Designing a minibinder against the putative sulfurtransferase DsrE from Pseudoalteromonas

Target sequence: MANIIISYHASVTAHDSLQHLLRFTKSALALGHTVSGVFLYQDAVFHASNHFSLPSDELQVTDIWQSLADLGIKLTLCVTAAEKRGLDITSCEPFEVAGLAEFAMDASKADKWVQIK

Starting binder sequence: SPSRRPALADGQILMISSDGKSVWAYDLRTGTVTRYDSLEAYLDEAAPPVDDDEDREMFEARLAAIEQ

Folding the sequences together gives this model.
């Protein structure tokens, strides 16, 4: 059993990376590990935006994030990365804003930090 | 090759131990797995060029947290 924390860095169109995140997370939980959170950094902060839309026959990224939240995984995004990109973070459910130093401290307490790009 | 390895990109996973002394870089596109002896070694050998300030900023925040 390991305590795992994840940072996710891939853009909203990087569907393979998002599928890797989903599969990794579900497998880790099924094996009895804990996943304390997923922290969005770099371009991945745009996953918290509700202003993009994908065709109905493509992967629905919002549904994937909601399924992770439904598993009890804390979803956060880096406040400074969002500000640098001009992202409106006044409403970013299911994500909450967090700091980089806060994430780094949480990662130091975890058994594994997994970065997915 | 002793040359600098490519930086991680989409379809890649980095796994970092709590003490920063084991870093595994998984390139899922090629099936390549590379281990670095420390986060510092990873930063020196594989991290993107200096103009990607956010990657360096994140790893430096993690290194600072380890020292506590």
């Amino acid at each position: 059993m390991a305590n795992i924390i994840i940072s996710y860095h891939a853009s909203v169109t990087a569907h393979d990376s998002l599928q890797h995140l989903l599969r990794f997370t579900k497998s880790a939980l099924a094996l009895g590990h804990t996943v304390s959170g997923v922290f969005l950094y770099q371009d991945a902060v745009f996953h918290a935006s509700n202003h993009f839309s994908l065709p109905s026959d493509e992967l629905q990224v919002t549904d994937i994030w909601q399924s992770l939240a439904d598993l009890g995984i804390k979803l956060t995004l880096c406040v400074t990365a969002a500000e640098k990109r001009g992202l409106d973070i006044t409403s970013c459910e299911p994500f909450e804003v967090a700091g980089l130093a806060e994430f780094a401290m949480d990662a130091s307490k975890a058994d594994k930090w997994v970065q997915i790009k | 090759s002793p040359s600098r390895r490519p930086a991680l990109a989409d379809g890649q996973i980095l796994m970092i131990s709590s003490d920063g002394k084991s870093v595994w870089a998984y390139d899922l596109r090629t099936g390549t797995v590379t281990r670095y002896d420390s986060l510092e070694a990873y930063l020196d050998e594989a991290a993107p060029p200096v103009d990607d300030d956010e990657d360096r900023e994140m790893f430096e925040a993690r290194l600072a947290a380890i020292e506590q």

All structures and binding outcomes described here are computed predictions, not laboratory measurements.

The first step gives the binder glutamate in place of Asp10 and methionine in place of Arg62. Predicted affinity increases greatly, and this variant becomes the template, the design on which further substitutions are made. Loop position 10 goes from grazing the target to making no stable contact. In the second helix, Met62 keeps arginine's packing against target Ala107 and Trp113 but leaves Ser108, while binder Ser18 gains contacts with target Ser108 and Ala110. An uncharged chain plausibly suits the nonpolar patch better, although the two substitutions are not tested separately.

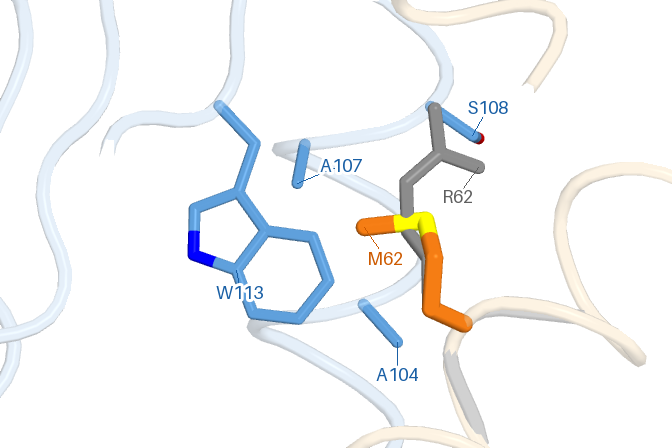
Methionine in place of Arg62 near target Ala107, Ser108 and Trp113, with the old side chain gray, the new one orange and target residues blue. Here and below, any dashes link polar atoms that lie close in one sampled model; some don't hold up in repeat predictions, and the text doesn't count them.

The next step puts isoleucine in place of Gln12 and alanine in place of Ser18. The variant scores below the template and is set aside. Position 12, in the first strand, loses its backbone hydrogen bond with target Lys117. Ala18, in a loop, still pairs with target Asp111 but has no hydroxyl to bond to the backbone of target Ala110. Either loss could account for the decline.

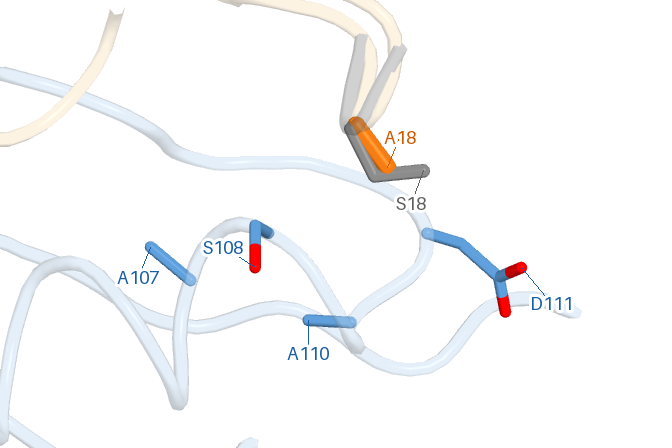
Alanine in place of Ser18, beside target Ser108, Ala110 and Asp111.

With histidine in place of Ser18 and leucine in place of Met62, the binder is predicted to bind worse, so the template stands. Leucine retains methionine's contacts and adds target Ser108. Histidine, like alanine, gives up the hydrogen bond to target Ala110, which makes position 18 the likelier cause.

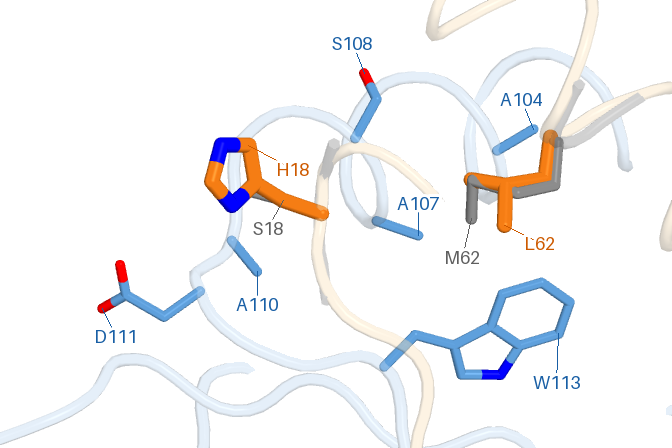
Histidine in place of Ser18 and leucine in place of Met62, with target Ala107, Ala110, Asp111 and Trp113.

Threonine in place of Leu28, together with valine in place of Glu54, is predicted to be very damaging, and neither is kept. Loop position 28 still meets target His20. In the second helix, Val54 rests against target Tyr41 and Gln42, but the salt bridge to target Arg85 and the hydrogen bond from its own backbone to Tyr41 are gone. The missing negative charge probably matters.

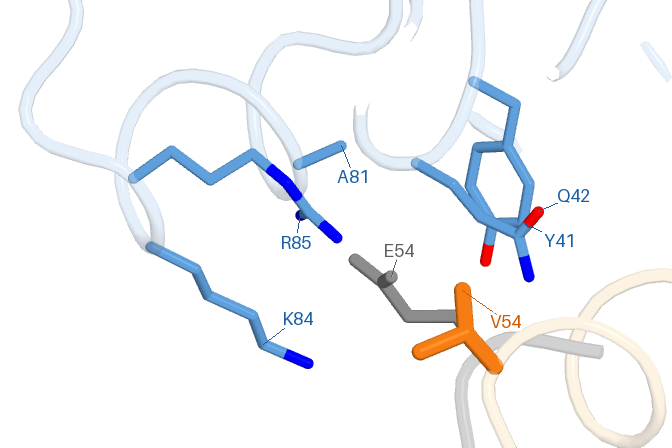
Valine in place of Glu54, near target Tyr41, Gln42 and Arg85.

The second helix next receives valine in place of Asp55 and glutamate in place of Ala65. Predicted affinity decreases sharply, and the pair is dropped. In the template, Asp55 hydrogen-bonds to target Gln42 and forms a salt bridge with target Lys117, while Ala65 lies against target Ala104. Valine cannot make those polar links, and glutamate brings charge to a nonpolar contact, but the variant cannot be placed reliably, so both explanations are tentative.

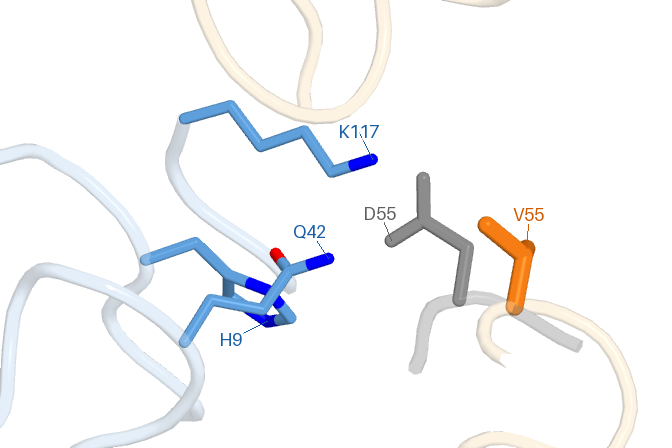
Valine in place of Asp55, overlaid on the template's pose, with target His9, Gln42 and Lys117.

A variant with leucine in place of Ile16 and isoleucine in place of Met62 scores far below the template and is discarded. Position 16, in the first strand, keeps its backbone pairing and packing with target Trp113. Ile62 also touches that ring but trades target Ala107 for Phe103 and Ala104. Altered branching may fit poorly at either site, though the contacts alone do not explain so large a drop.

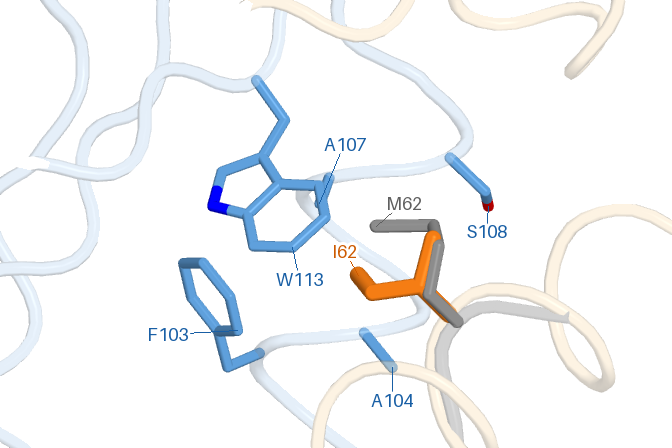
Isoleucine in place of Met62, among target Phe103, Ala104, Ala107 and Trp113.

Tyrosine in place of Glu54 comes with glutamine in place of Ile66. This design is predicted to bind much worse and is not retained. No dependable bound structure emerges. Since Ile66, near the end of the second helix, only brushes target Ser108 in the template, suspicion falls mainly on removing the charge that pairs with target Arg85.

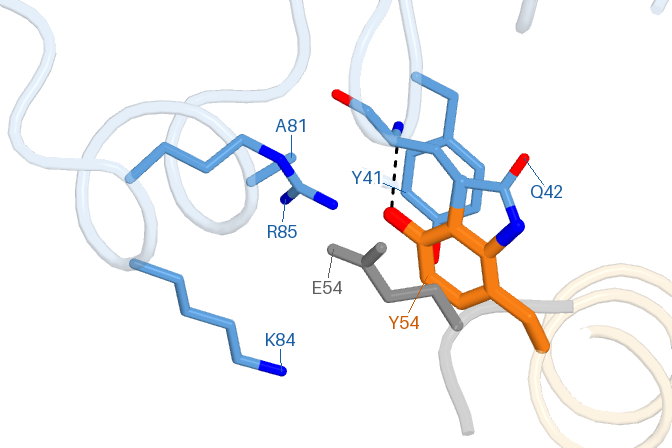
Tyrosine in place of Glu54, with target Tyr41, Gln42 and Arg85.

Another step combines leucine in place of Ile16 with aspartate in place of Ala61. Predicted affinity decreases steeply, leaving the template as it is. The variant's binding position is uncertain. In the template's second helix, Ala61 sits against target Leu100, where burying a carboxylate would probably be costly. However, Leu16 has now appeared in two poor variants and may share the blame.

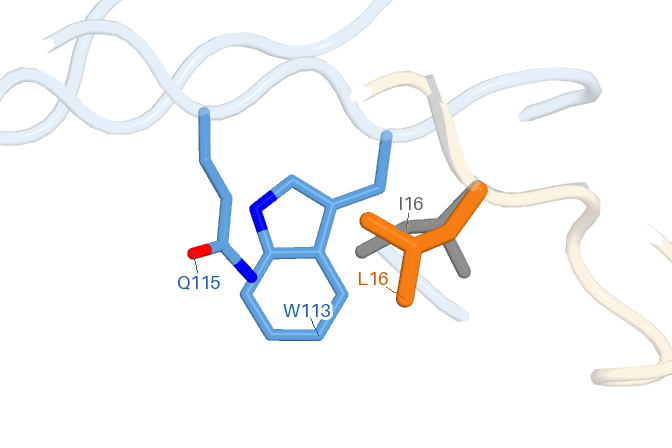
Leucine in place of Ile16, beside target Trp113 and Gln115.

Glutamine in place of Ala9 and valine in place of Ile16 are together predicted to be advantageous, and both enter the template. Loop position 9 has no lasting target contact before or after. Val16 preserves the backbone bond and packing with target Trp113, and binder Met62 gains contact with target Ala104. Valine favors strands, as isoleucine does, and its smaller size may let neighbors settle closer, though a contribution from Gln9 cannot be excluded.

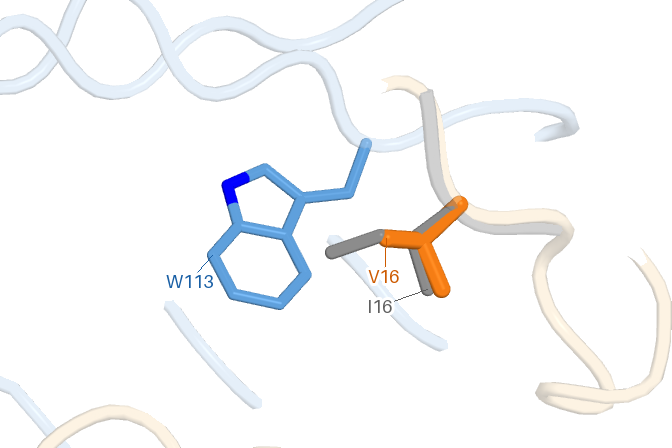
Valine in place of Ile16, next to target Trp113.

The first strand then takes tryptophan in place of Gln12 and tyrosine in place of Val16. The result scores far below the template and is rejected. Both positions keep their backbone bonds, and Trp12 adds packing against target Lys117. Elsewhere, binder Met15 loses target Phe24, and the salt bridge to target Lys84 passes from binder Glu57 to Glu54. These shifts suggest that the bulky rings disturb how the binder sits.

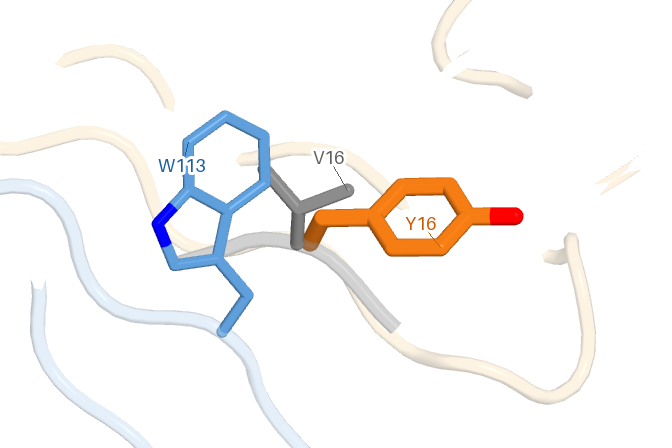
Tyrosine in place of Val16, next to target Trp113.

Tryptophan in place of Val16, paired with tyrosine in place of Met58, is predicted to be strongly damaging, and the template is unchanged. From the second helix, Met58 fills a target pocket lined by Ser7, His9, Phe39, Tyr41, Leu100, Phe103 and Trp113. Tyr58 hydrogen-bonds to Ser7 but loses the pocket's Phe39, Leu100, Phe103 and Trp113. Both new rings reach target Gln115, while binder Met15, Ser18 and Phe59 lose packing. The added contacts apparently fail to repay the lost hydrophobic burial.

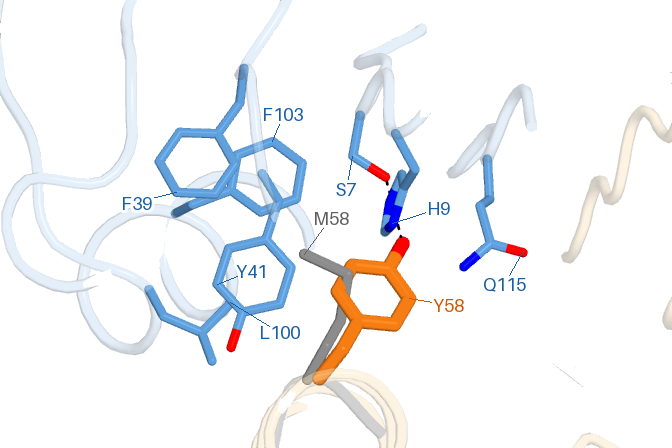
Tyrosine in place of Met58, with target Ser7, His9, Phe39, Tyr41, Leu100 and Phe103.

With isoleucine in place of Val16 and phenylalanine in place of Met58, predicted affinity decreases, and the variant is set aside. Phe58 touches the same pocket residues except target Phe39. Ile16 contacts target Trp113 as valine does, while binder Met62 loses target Ala107. The cost could come from the larger residue at 16, the ring at 58 or their combination.

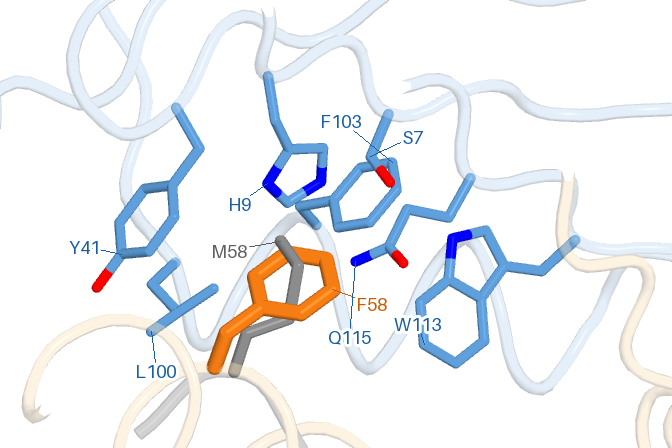
Phenylalanine in place of Met58, among target Tyr41, Leu100, Phe103 and Trp113.

The following step places tyrosine in place of Met62 and leucine in place of Ala65. The binder is predicted to bind worse, and neither substitution is carried forward. Tyr62 exchanges target Ala104 for Ser108, Leu65 adds target Met105, and binder Ile66 now leans on target Ser108. More contact need not mean a better fit, and these larger side chains may crowd the end of the helix.

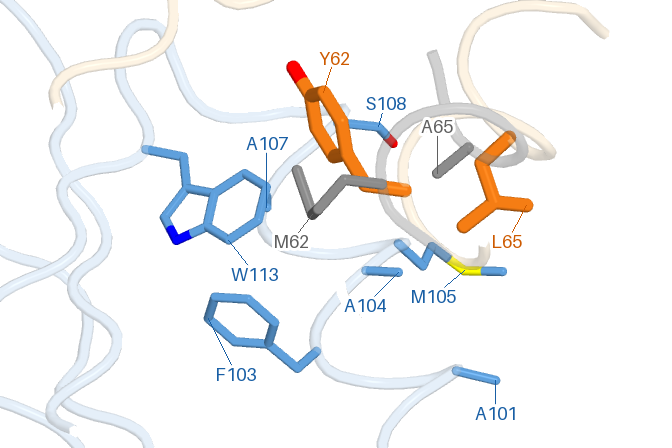
Tyrosine in place of Met62 and leucine in place of Ala65, with target Ala104, Met105, Ser108 and Trp113.

A design carrying leucine in place of Glu54 and glutamate in place of Ile66 scores far below the template and is dropped. Its placement on the target is too uncertain to interpret. Valine, tyrosine and leucine at 54 all accompany large losses, each with a different partner substitution, which strengthens the inference that the salt bridge to target Arg85 is important.

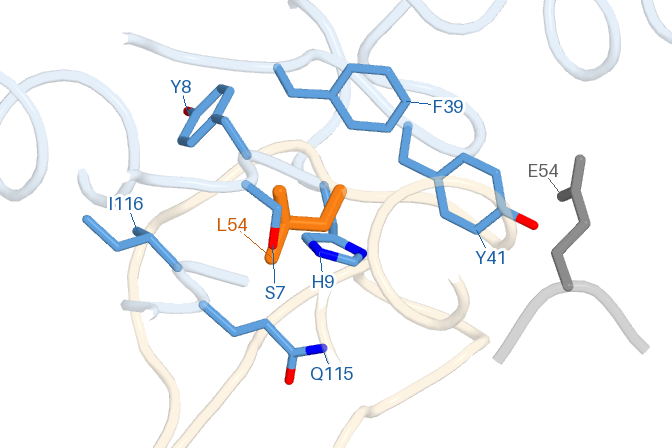
Leucine in place of Glu54, overlaid on the template's pose, with target His9, Phe39 and Tyr41.

Isoleucine in place of both Leu14 and Phe59 is predicted to be highly damaging, so the template stays. In the first strand, Ile14 keeps the backbone bond with target Gln115 and adds packing there. In the second helix, Ile59 loses the contact that phenylalanine makes with target Trp113, and binder Ser18 also stops packing against target Asp111. Loss of the aromatic contact is a plausible cause.

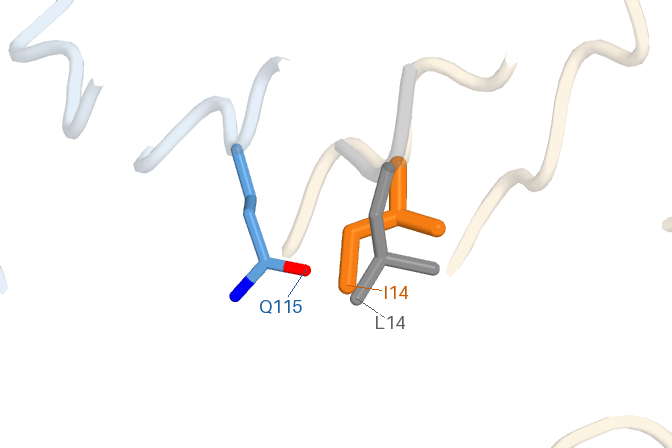
Isoleucine in place of Leu14, beside target Gln115.

With serine in place of Glu10 and tyrosine in place of Ile13, the binder is predicted to bind much worse, and both are discarded. Position 10 remains at the fringe of the interface, and strand residue Tyr13 meets target Ile116 just as isoleucine does. The contacts offer no clear explanation.

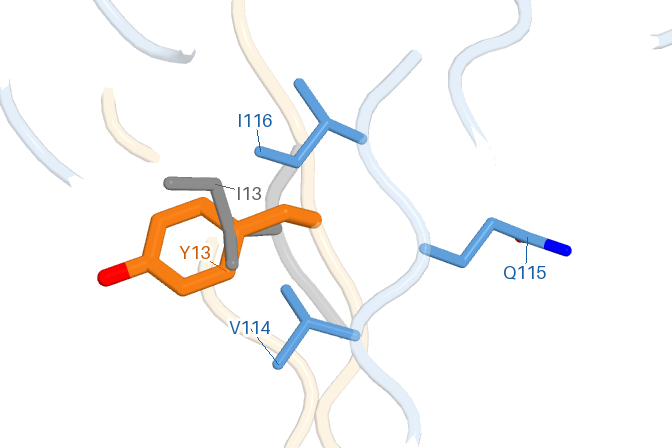
Tyrosine in place of Ile13, near target Val114, Gln115 and Ile116.

Arginine in place of Ser18 is next combined with phenylalanine in place of Met58. Predicted affinity increases, and this variant becomes the template. Unlike alanine or histidine, Arg18 keeps the hydrogen bond to the backbone of target Ala110, and it adds another to target Lys109 and a salt bridge with target Asp111. Phe58 again occupies the pocket without reaching target Phe39. Binder Leu39 gains target Trp113, while binder Asp55 loses its salt bridge and Met62 loses target Ala107. Arginine's polar links are an attractive explanation, but neither substitution is tested alone.

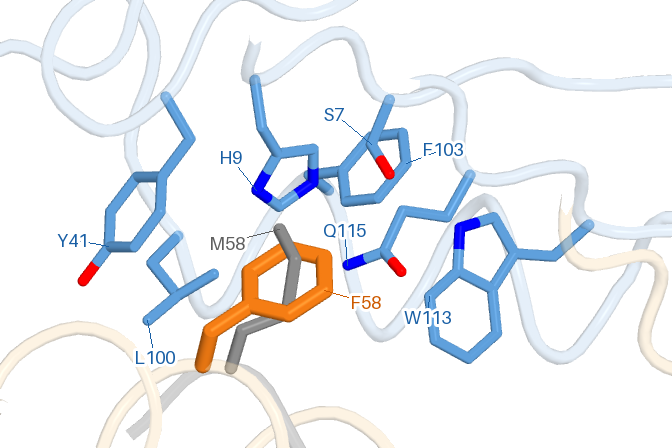
Phenylalanine in place of Met58, with target Ser7, His9, Tyr41, Leu100, Phe103 and Trp113.

Valine in place of Leu28 and leucine in place of Val33 are predicted to be tolerated, scoring about level with the template, which is retained. Val28 still rests against target His20, and position 33, in the third strand, makes no persistent target contact with either side chain. Conservative changes at these sites appear to matter little.

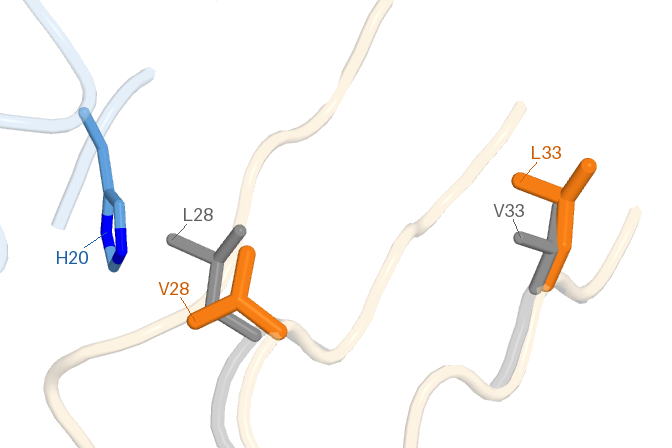
Valine in place of Leu28 and leucine in place of Val33, with target His20.

The best design carries Gln9, Glu10, Val16, Arg18, Phe58 and Met62. It is predicted to bind far better than the starting binder, and its interface is modelled with confidence.

Final binder sequence: SPSRRPALQEGQILMVSRDGKSVWAYDLRTGTVTRYDSLEAYLDEAAPPVDDDEDREFFEAMLAAIEQ

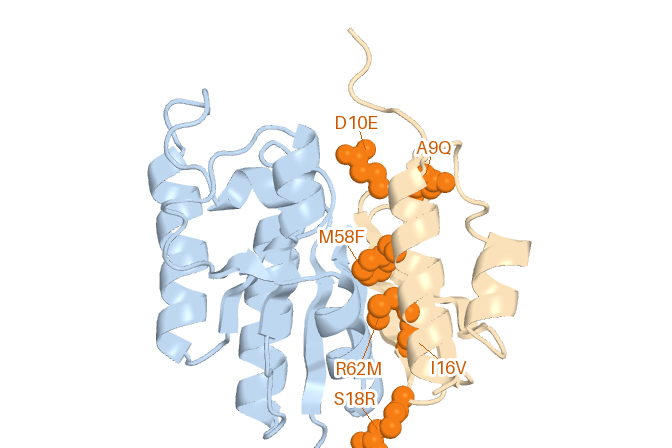
The final complex, with the target pale blue, the binder pale orange and side chains that differ from the start as orange spheres.

The predictions favor a binder whose first strand and following loop, residues 11 to 18, pair backbone to backbone with the target from Asp111 to Lys117. Along this edge they prefer isoleucine at 13, a compact valine at 16 and, at 18, a side chain that can hydrogen-bond to the target backbone, with arginine also matching the charge of target Asp111.

The binder's second helix carries most of the remaining interface. Favored designs have Glu54 opposite target Arg85, Asp55 bonded to target Gln42, phenylalanine or methionine at 58 in the largely hydrophobic pocket, and Phe59 and Met62 against target Trp113. Alanines at 61 and 65 suit target Leu100 and Ala104. Because substitutions come in pairs, each preference is an inference, but the predictions argue against large aromatic residues at binder positions 12, 13 and 16, removing the acids at 54 and 55, tyrosine at 58 or 62, and negative charge at 61 or 65.